# Mutational trials of an antibody Fv against a Bacteroidota endonuclease

The target was an endonuclease from Bacteroidota, possibly a single domain of it.

Target sequence: MPFYVYVIKSRLNGHLYKGQTENLEKRLSEHNAGRNRSTRPFLPWELVYFEKFETREEAVLREKYFKSGSGREFLKKVLSES

Starting Fv, numbered sequentially along each chain: VH: QVQLQESGPGLVKPSETLSLTCTVSGFPISLFNWHWVRQAPGKGLEWLGVIGLNGKPKYNTPFTSRLTISVDTSKNQFSLKLSSVTAADTAVYYCARERSGAADHWGQGTLVTVSS VL: EIVLTQSPDFQSVTPKEKVTITCRASQSDLIFLHWYQQKPDQSPKLLIKHNKKLESGIPSRFSGSGSGTDFTLTINSLEAEDAATYYCQQTLKWPWTFGQGTKLEIK

Backbone model:
């Protein structure tokens, strides 16, 4: 079962939300249907980045990295390419 | 911006090993997954394999016994070795970067001909 | 292995017409279906990722859509420079697979 660490960006205010899921399409749909309280006020959301992992442990570590200072710098670099 | 460039011999004899290197600039190679894809003359695209964040390659099933993909982070390069080649391995070989499940940057490709 | 079947294999088209290319997947997910353009003697170029997200620098006449296992690349108002071979790709499962390609030529 694959695990995804993802980043979505609000088209309303440009803020990022970082999460983990086993099903990207379903999770993005849930966010845009307003089913997550943290993301509901800033609809709609666009998937801007993700990584796939084979284990939950890898995904947990990577999600924590993305929420750290160095992870934010990594995301700034990779998102500025597009 | 990221750039990829394939290099290696363009002619390889049957039964020998095809060896290619992809040199990456613009981003550290350790930050993404990197792929090899080939295209026989006049044919479609064929995925060979990937190496990435965890350093463990994955190979397309027909190639598991002959293909080795490796990475050299100090040179910002990744490589392909394909052993026991035949004329069926004649193709343009591409390296590509994966970003969010899509191959967003490709090298220019290098033709490798397997001929005696 | 996920099999992708494109239709048609070849199409001769008139400039300014609307062109559709289909890709049928034995299994797929919208986020993991992508389209590439390849001109003669060039590398593939990513056009559309995640079914419908246009890659930066790609003209807006290109669009993607999908329903279930059927996916479509659309070129609204074809231009001469769009003569190329087009490939769909799935990245849901290893091995990654491509459709067999659809070649567009200008009449």
């Amino acid at each position: 079962m694959p695990f995804y660490v993802y980043v979505i960006k609000s088209r309303l205010n440009g803020h990022l939300y970082k999460g983990q899921t086993e099903n990207l399409e379903k999770r993005l749909s849930e966010h845009n249907a307003g089913r997550n309280r943290s993301t509901r006020p800033f609809l709609p959301w666009e998937l801007v980045y993700f990584e796939k992992f084979e284990t939950r442990e890898e995904a947990v570590l990577r999600e924590k990295y993305f929420k750290s200072g160095s992870g934010r710098e990594f995301l700034k670099k990779v998102l500025s390419e597009s | 911006q990221v750039q990829l460039q394939e290099s290696g011999p363009g002619l390889v004899k049957p039964s020998e090993t095809l060896s290619l290197t992809c040199t990456v600039s613009g981003f550290p190679i350790s930050l993404f997954n990197w792929h090899w894809v080939r295209q026989a003359p006049g044919k479609g695209l064929e995925w060979l394999g990937v190496i990435g964040l965890n350093g463990k390659p994955k190979y397309n099933t027909p190639f598991t016994s002959r293909l080795t993909i490796s990475v050299d982070t100090s040179k910002n390069q990744f490589s392909l070795k394909l052993s026991s080649v035949t004329a069926a391995d004649t193709a343009v070989y591409y390296c590509a970067r994966e970003r969010s499940g899509a191959a967003d940057h490709w090298g220019q490709g290098t033709l490798v001909t397997v001929s005696s | 292995e996920i099999v992708l079947t494109q239709s048609p294999d070849f199409q001769s088209v008139t400039p300014k017409e609307k062109v559709t290319i289909t890709c049928r997947a034995s299994q797929s997910d919208l986020i993991f279906l992508h389209w590439y353009q390849q001109k003669p003697d060039q590398s593939p170029k990513l056009l559309i990722k995640h079914n419908k997200k246009l890659e930066s620098g790609i003209p807006s006449r290109f669009s993607g859509s999908g329903s279930g296992t059927d996916f479509t690349l659309t070129i609204n108002s074809l231009e001469a420079e769009d003569a190329a071979t087009y490939y769909c790709q799935q990245t849901l499962k290893w091995p990654w697979t491509f459709g067999q390609g659809t070649k567009l030529e200008i009449k």

All structures and binding effects described here come from computational prediction, and none was measured.

## 1. Light-chain L92->Q

The light-chain mutation L92->Q improved predicted binding over the starting Fv and gave the new working design. Either residue at this CDR-L3 position made a backbone hydrogen bond to target K52. Nearby, light-chain W94 gained a hydrogen bond to target E54, while light-chain L30 and K53 lost contact with target E25 and E46, respectively. The benefit may therefore have been indirect.

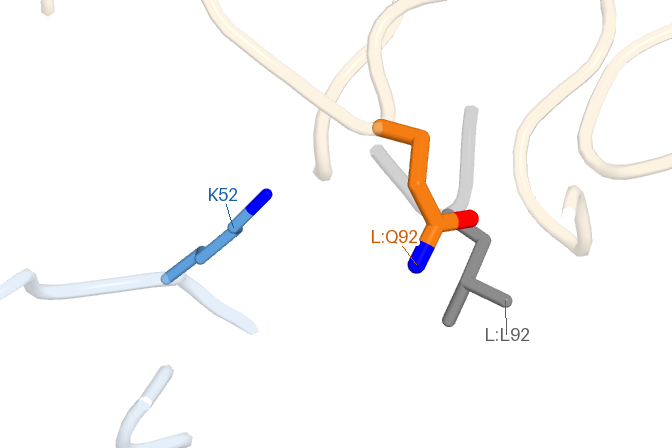
Light-chain L92->Q beside target K52, with the old side chain in gray, the new one in orange and the target in blue. Dashes in these pictures mark polar contacts in a single prediction; the description keeps to bonds found in a majority of the models.

## 2. Heavy-chain F27->Q and light-chain S56->G

Heavy-chain F27->Q with light-chain S56->G was far inferior by the score. In CDR-H1, F27 had rested against the helical target residues F74, K77, V78 and E81, whereas glutamine offered only a hydrogen bond to E81. Glycine gave up the packing and hydrogen bond of S56 with target S82, and heavy-chain R99 lost its salt bridge to target E81. Removing the aromatic ring was plausibly costly, although neither mutation was tested alone.

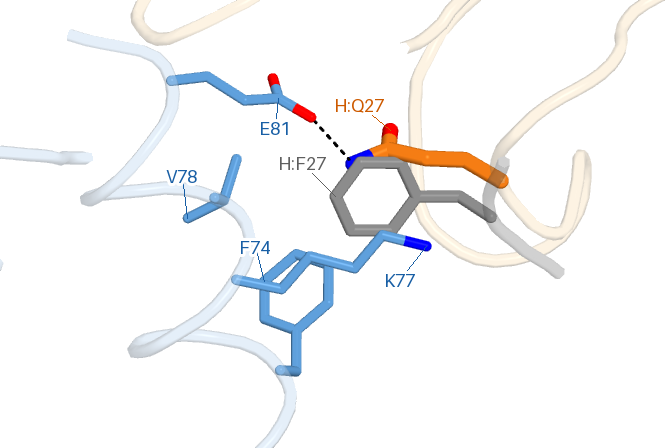
Heavy-chain F27->Q with target F74, K77, V78 and E81.

## 3. Heavy-chain F32->W

Predicted binding was greatly reduced by heavy-chain F32->W in CDR-H1. Tryptophan preserved the contacts with target F74 and V78 and also reached Y49. However, heavy-chain F27 no longer lay against target E81, nor heavy-chain L31 against target F74. The larger ring may have displaced its neighbours in the loop.

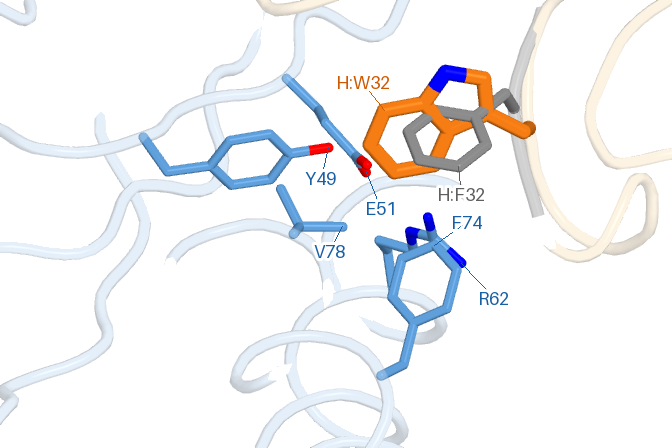
Heavy-chain F32->W among target Y49, E51, R62, F74 and V78.

## 4. Heavy-chain S100->T

Heavy-chain S100->T, in CDR-H3, reduced predicted binding. Serine had sat against target F50 and hydrogen-bonded to its backbone. Threonine touched both Y49 and F50 on this target strand but lacked the bond, perhaps because its extra methyl group turned the hydroxyl away.

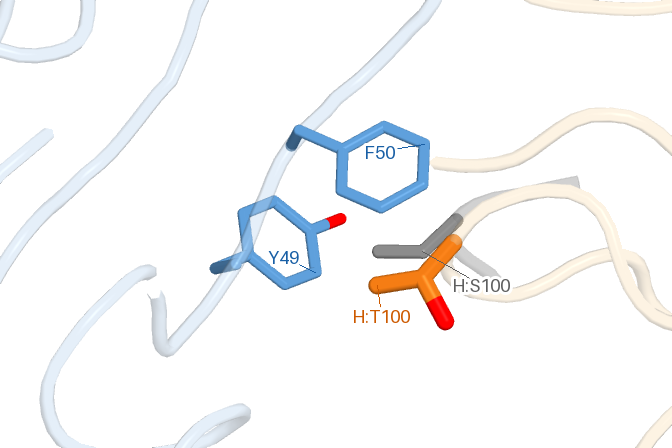
Heavy-chain S100->T next to target Y49 and F50.

## 5. Light-chain W94->Y

With light-chain W94->Y, predicted binding was essentially unchanged, and the working design kept its tryptophan. The hydrogen bond from this CDR-L3 residue to target E54 gave way to a marginal contact. That bond thus seemed dispensable, which made it a doubtful explanation for the gain in trial 1.

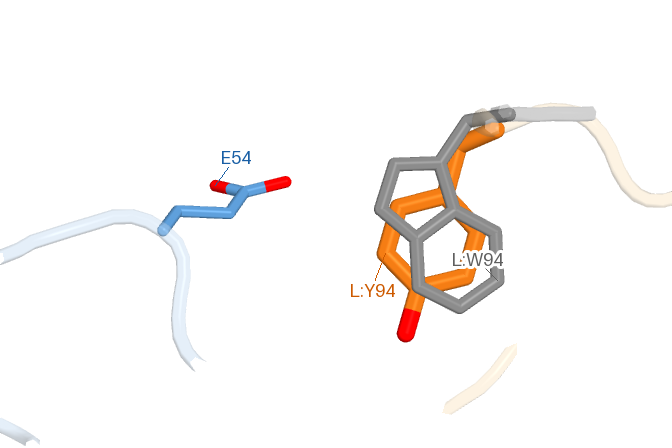
Light-chain W94->Y with target E54.

## 6. Heavy-chain L31->G

The heavy-chain L31->G variant was inferior by the score. Its backbone hydrogen bond to target R62 survived, but glycine could not replace the packing of leucine against target Y65 and F74. New contacts from heavy-chain P28 to target K77 and from heavy-chain F32 to target Y49 apparently did not compensate. Glycine may also have made CDR-H1 more flexible.

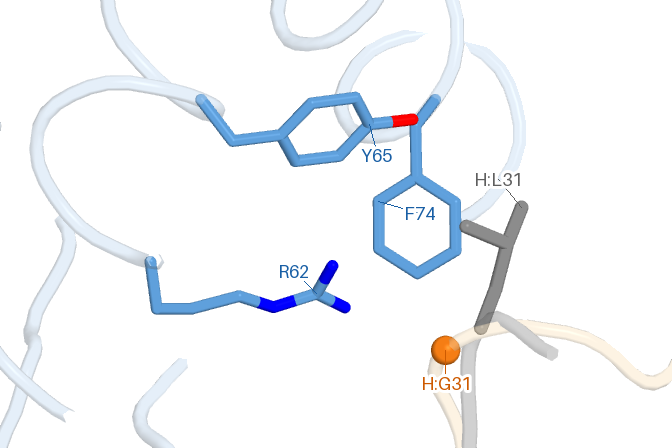
Heavy-chain L31->G near target R62, Y65 and F74.

## 7. Light-chain K52->S

Light-chain K52->S left predicted binding about the same and was not adopted. Neither lysine nor serine at this CDR-L2 position made a lasting contact with the target, consistent with the neutral result.

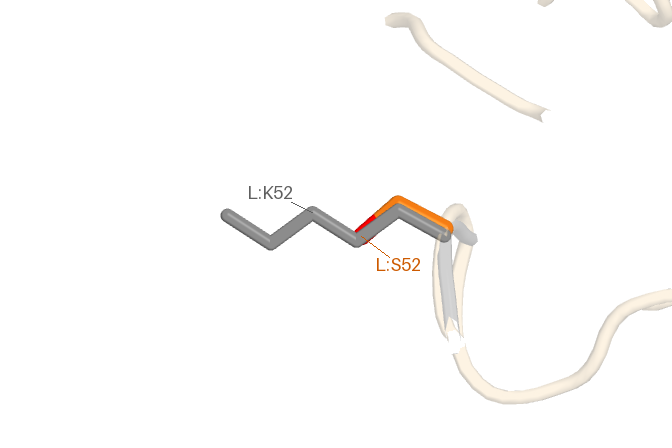
Light-chain K52->S, with no target residue near enough to be drawn.

## 8. Heavy-chain L31->Y and light-chain F32->L

Heavy-chain L31->Y combined with light-chain F32->L was superior by the score, and both mutations entered the working design. Tyrosine stayed against target F74 and reached K77, giving up the contact with Y65 and the backbone hydrogen bond to R62. In CDR-L1, leucine retained target F50 but not Y4.

Light-chain I31 also gained contacts with target L24 and E25, and light-chain T91 formed a backbone hydrogen bond to target K52. Heavy-chain G26 lost its backbone bond to target K77, and heavy-chain F27 its contact with target F74. The smaller leucine may have let the light chain settle closer, but the gain could not be assigned to either mutation.

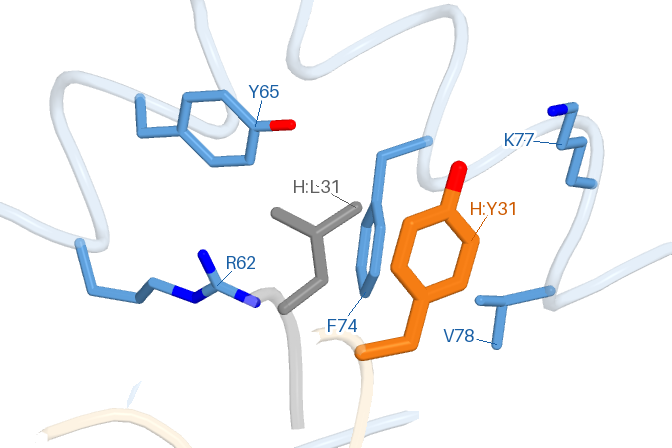
Heavy-chain L31->Y among target R62, Y65, F74, K77 and V78.

## 9. Light-chain E55->N

Light-chain E55->N improved predicted binding and was carried forward. This CDR-L2 position had no persistent target contact before or after, and the only new interaction was between light-chain L32 and target K52. Removing a negative charge might have suited a site bearing several glutamates, but the contacts did not clearly explain the result.

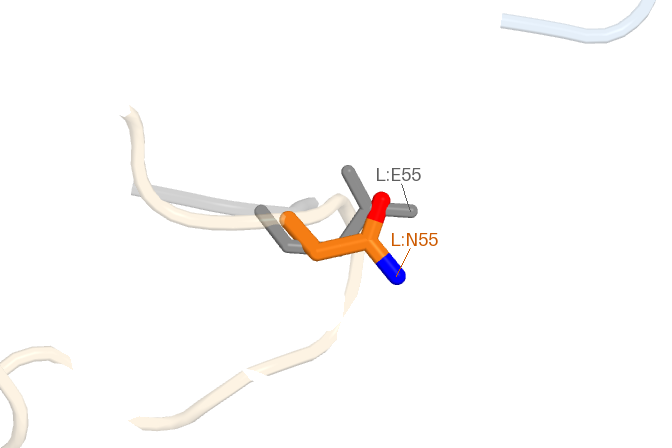
Light-chain E55->N, with no target residue within drawing range.

## 10. Heavy-chain L53->E and S100->V

Together, heavy-chain L53->E and S100->V greatly reduced predicted binding. In CDR-H2, L53 had only grazed target E51, F53 and R62, and glutamate formed a salt bridge with R62. Valine lay along target L47 through F50 but had no hydroxyl to bond to the F50 backbone.

The Fv also shifted on the target, and although some contacts formed elsewhere, heavy-chain R99 lost its packing against target Y49 and V78. As in trial 4, broader nonpolar contact seemed a poor substitute for the serine hydrogen bond, though the glutamate may have contributed here.

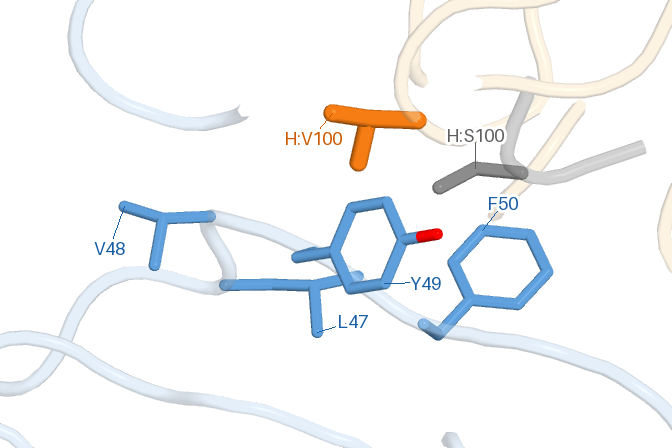
Heavy-chain S100->V alongside target L47, V48, Y49 and F50.

## 11. Heavy-chain R99->Y and light-chain Q92->W

The variant carrying heavy-chain R99->Y and light-chain Q92->W was far inferior by the score. R99 in CDR-H3 had packed against target Y49 and V78, hydrogen-bonded to the V78 backbone and formed a salt bridge with E81. Tyrosine reproduced only the packing. Tryptophan kept the backbone bond to target K52 but lost a hydrogen bond that Q92 made to target Y4 in the working design. Either set of polar losses could have mattered.

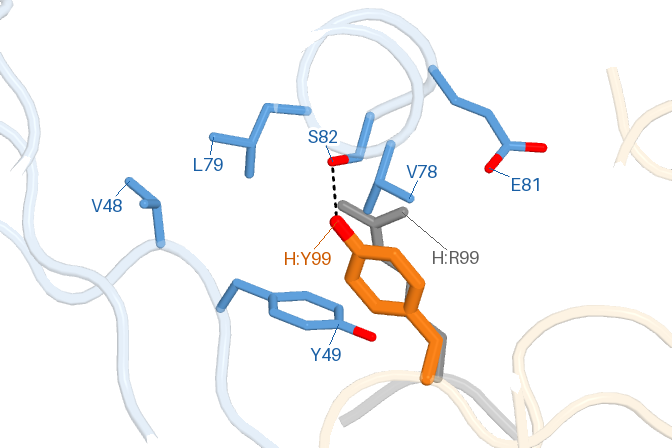
Heavy-chain R99->Y with target Y49, V78, E81 and neighbouring residues.

## 12. Heavy-chain L53->R and R97->I

Predicted binding was reduced by heavy-chain L53->R with R97->I. The new arginine formed a salt bridge with target E51 but also approached the positively charged target R62. Isoleucine removed the salt bridge from CDR-H3 position 97 to target E81, and heavy-chain R99 lost its contacts with target Y49 and V78. Charge repulsion and a loosened CDR-H3 were both plausible causes.

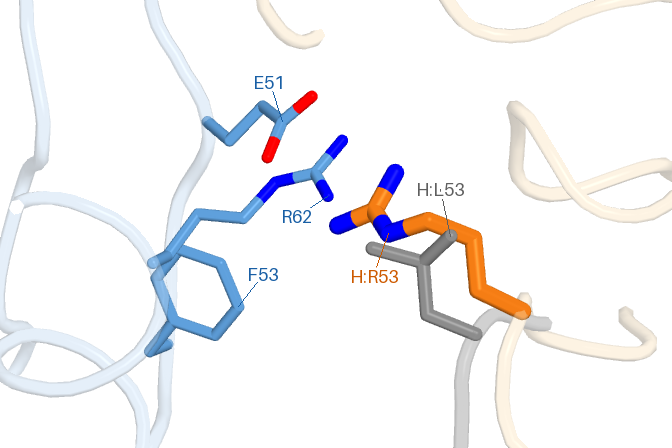
Heavy-chain L53->R near target E51, F53 and R62.

## 13. Heavy-chain L53->F and light-chain T91->V

Pairing heavy-chain L53->F with light-chain T91->V gave a design inferior by the score. Phenylalanine made fuller contact with target F53 and R62, and valine preserved the backbone hydrogen bond to target K52. Light-chain W94 gained packing against target E54, while light-chain L32 parted from target K52. These mixed changes offered no clear explanation.

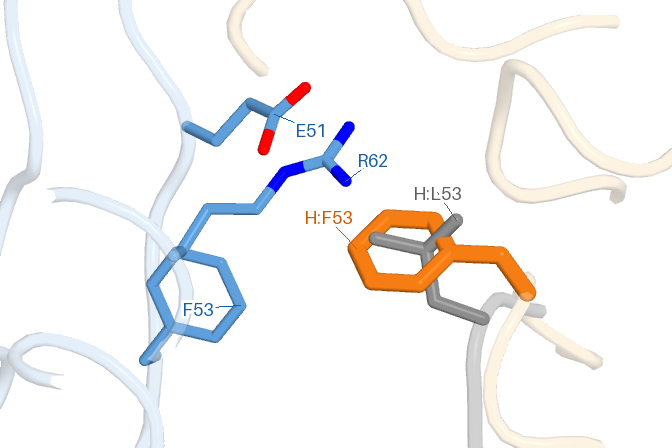
Heavy-chain L53->F with target E51, F53 and R62.

## 14. Light-chain L32->I

Light-chain L32->I reduced predicted binding. Leucine had contacted target F50 and K52, whereas isoleucine met only Y4, and a salt bridge gained between light-chain K53 and target E46 did not make up the difference. Isoleucine branches closer to the backbone, which may have kept it from the F50 surface that both leucine and phenylalanine reached.

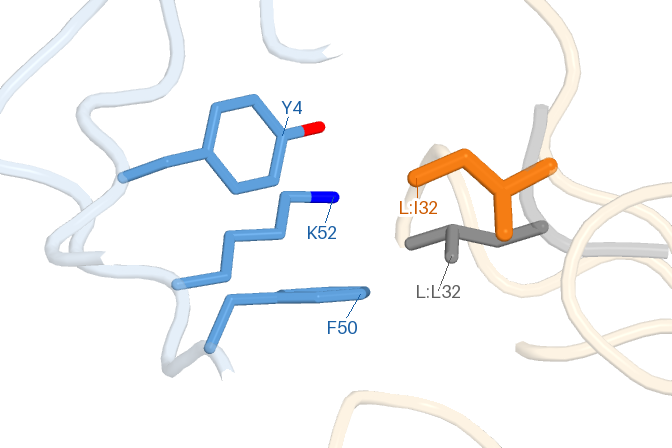
Light-chain L32->I beside target Y4, F50 and K52.

## 15. Heavy-chain R97->K

By the score, heavy-chain R97->K was inferior to the working design. Both residues formed a salt bridge with target E81, so the contacts did not account for the difference. The broad guanidinium group of arginine may have engaged the carboxylate with better geometry than the amine of lysine.

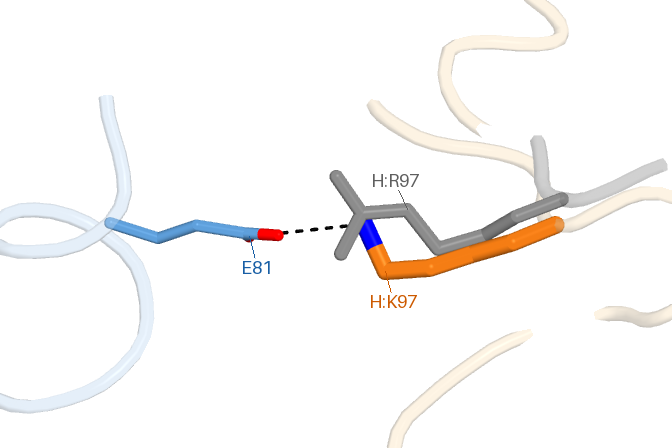
Heavy-chain R97->K with target E81.

## 16. Heavy-chain R99->Y and light-chain K93->E

Heavy-chain R99->Y with light-chain K93->E sharply reduced predicted binding. Here tyrosine kept both the packing against target Y49 and V78 and the hydrogen bond to the V78 backbone, but it could not form the salt bridge with E81. Light-chain residue 93 only brushed target K52 in either form. Elsewhere, light-chain L32 lost its contact with target K52, and light-chain Q92 its bond to target Y4.

The parallel with trial 11 suggested that the charge of R99 mattered. However, both trials included a second mutation and shared those light-chain losses.

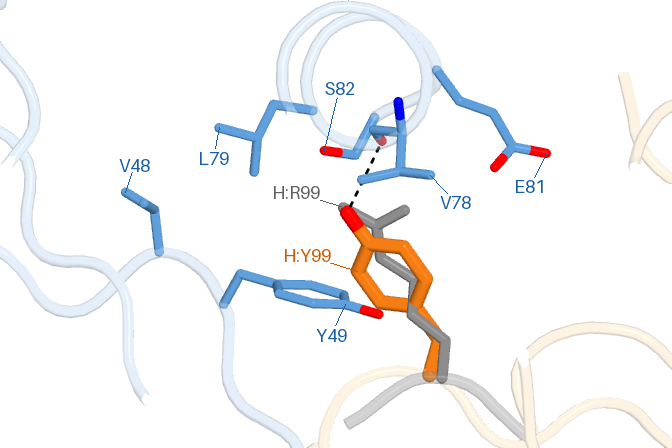
Heavy-chain R99->Y among target V48, Y49, V78, L79, E81 and S82.

## 17. Light-chain L32->V and T91->D

Light-chain L32->V plus T91->D was far inferior by the score. Valine lost the contacts with target F50 and K52 and scarcely reached Y4. Aspartate maintained the backbone hydrogen bond to target K52, but neighbouring light-chain Q92 lost its own. The result fitted the poor reach of a β-branched residue inferred in trial 14, although the added charge may have shared responsibility.

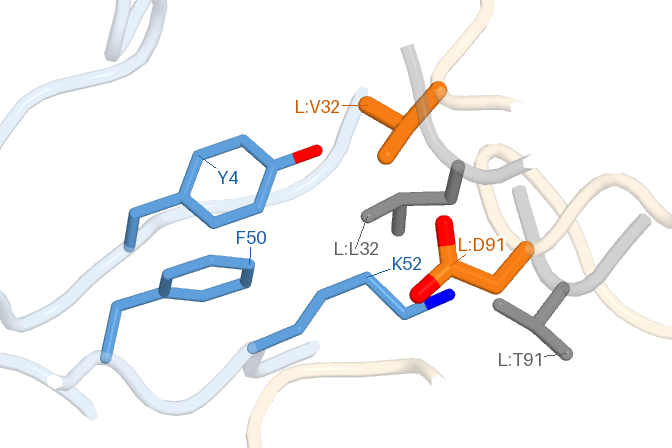
Light-chain L32->V and T91->D with target Y4, F50 and K52.

## Final design and target preferences

The best design emerged from trial 9 and carried heavy-chain L31->Y with light-chain F32->L, E55->N and L92->Q. It was far superior to the starting Fv by the score, and its interface was predicted with confidence.

Final Fv: VH: QVQLQESGPGLVKPSETLSLTCTVSGFPISYFNWHWVRQAPGKGLEWLGVIGLNGKPKYNTPFTSRLTISVDTSKNQFSLKLSSVTAADTAVYYCARERSGAADHWGQGTLVTVSS VL: EIVLTQSPDFQSVTPKEKVTITCRASQSDLILLHWYQQKPDQSPKLLIKHNKKLNSGIPSRFSGSGSGTDFTLTINSLEAEDAATYYCQQTQKWPWTFGQGTKLEIK

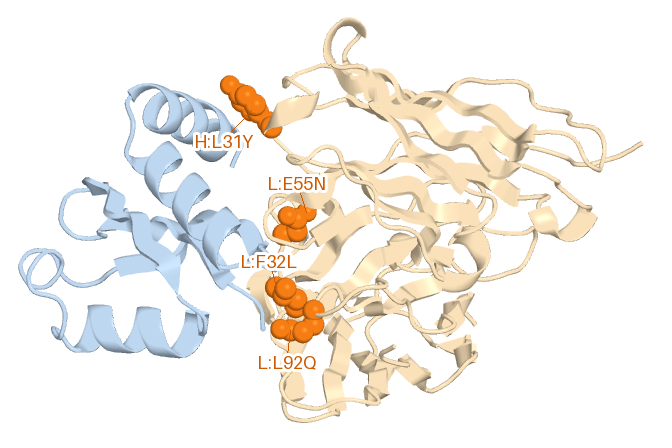
The final complex, with the target in pale blue, the binder in pale orange and the side chains that differ from the start as orange spheres.

On the helical target surface of F74, K77, V78 and E81, the predictions favored aromatic heavy-chain residues F27, Y31 and F32, together with arginines at heavy-chain 97 and 99 to pair with target E81. Along the target strand, they favored a small hydrogen-bonding serine at heavy-chain 100 for the backbone of target F50, and leucine at light-chain 32 against target F50 and K52. Light-chain T91 and Q92 supplied backbone bonds to target K52, with the polar glutamine also reaching target Y4. Neutral asparagine was preferred to glutamate at light-chain 55, while light-chain 52 and 94 tolerated the replacements tried.

Single mutations argued for avoiding glycine at heavy-chain 31, tryptophan at heavy-chain 32, lysine at heavy-chain 97, and β-branched residues at heavy-chain 100 or light-chain 32. Paired mutations argued less conclusively against replacing heavy-chain F27, L53 or R99. Overall, the predictions favored preserving the fit around target F50, V78 and E81 over adding contacts at its expense.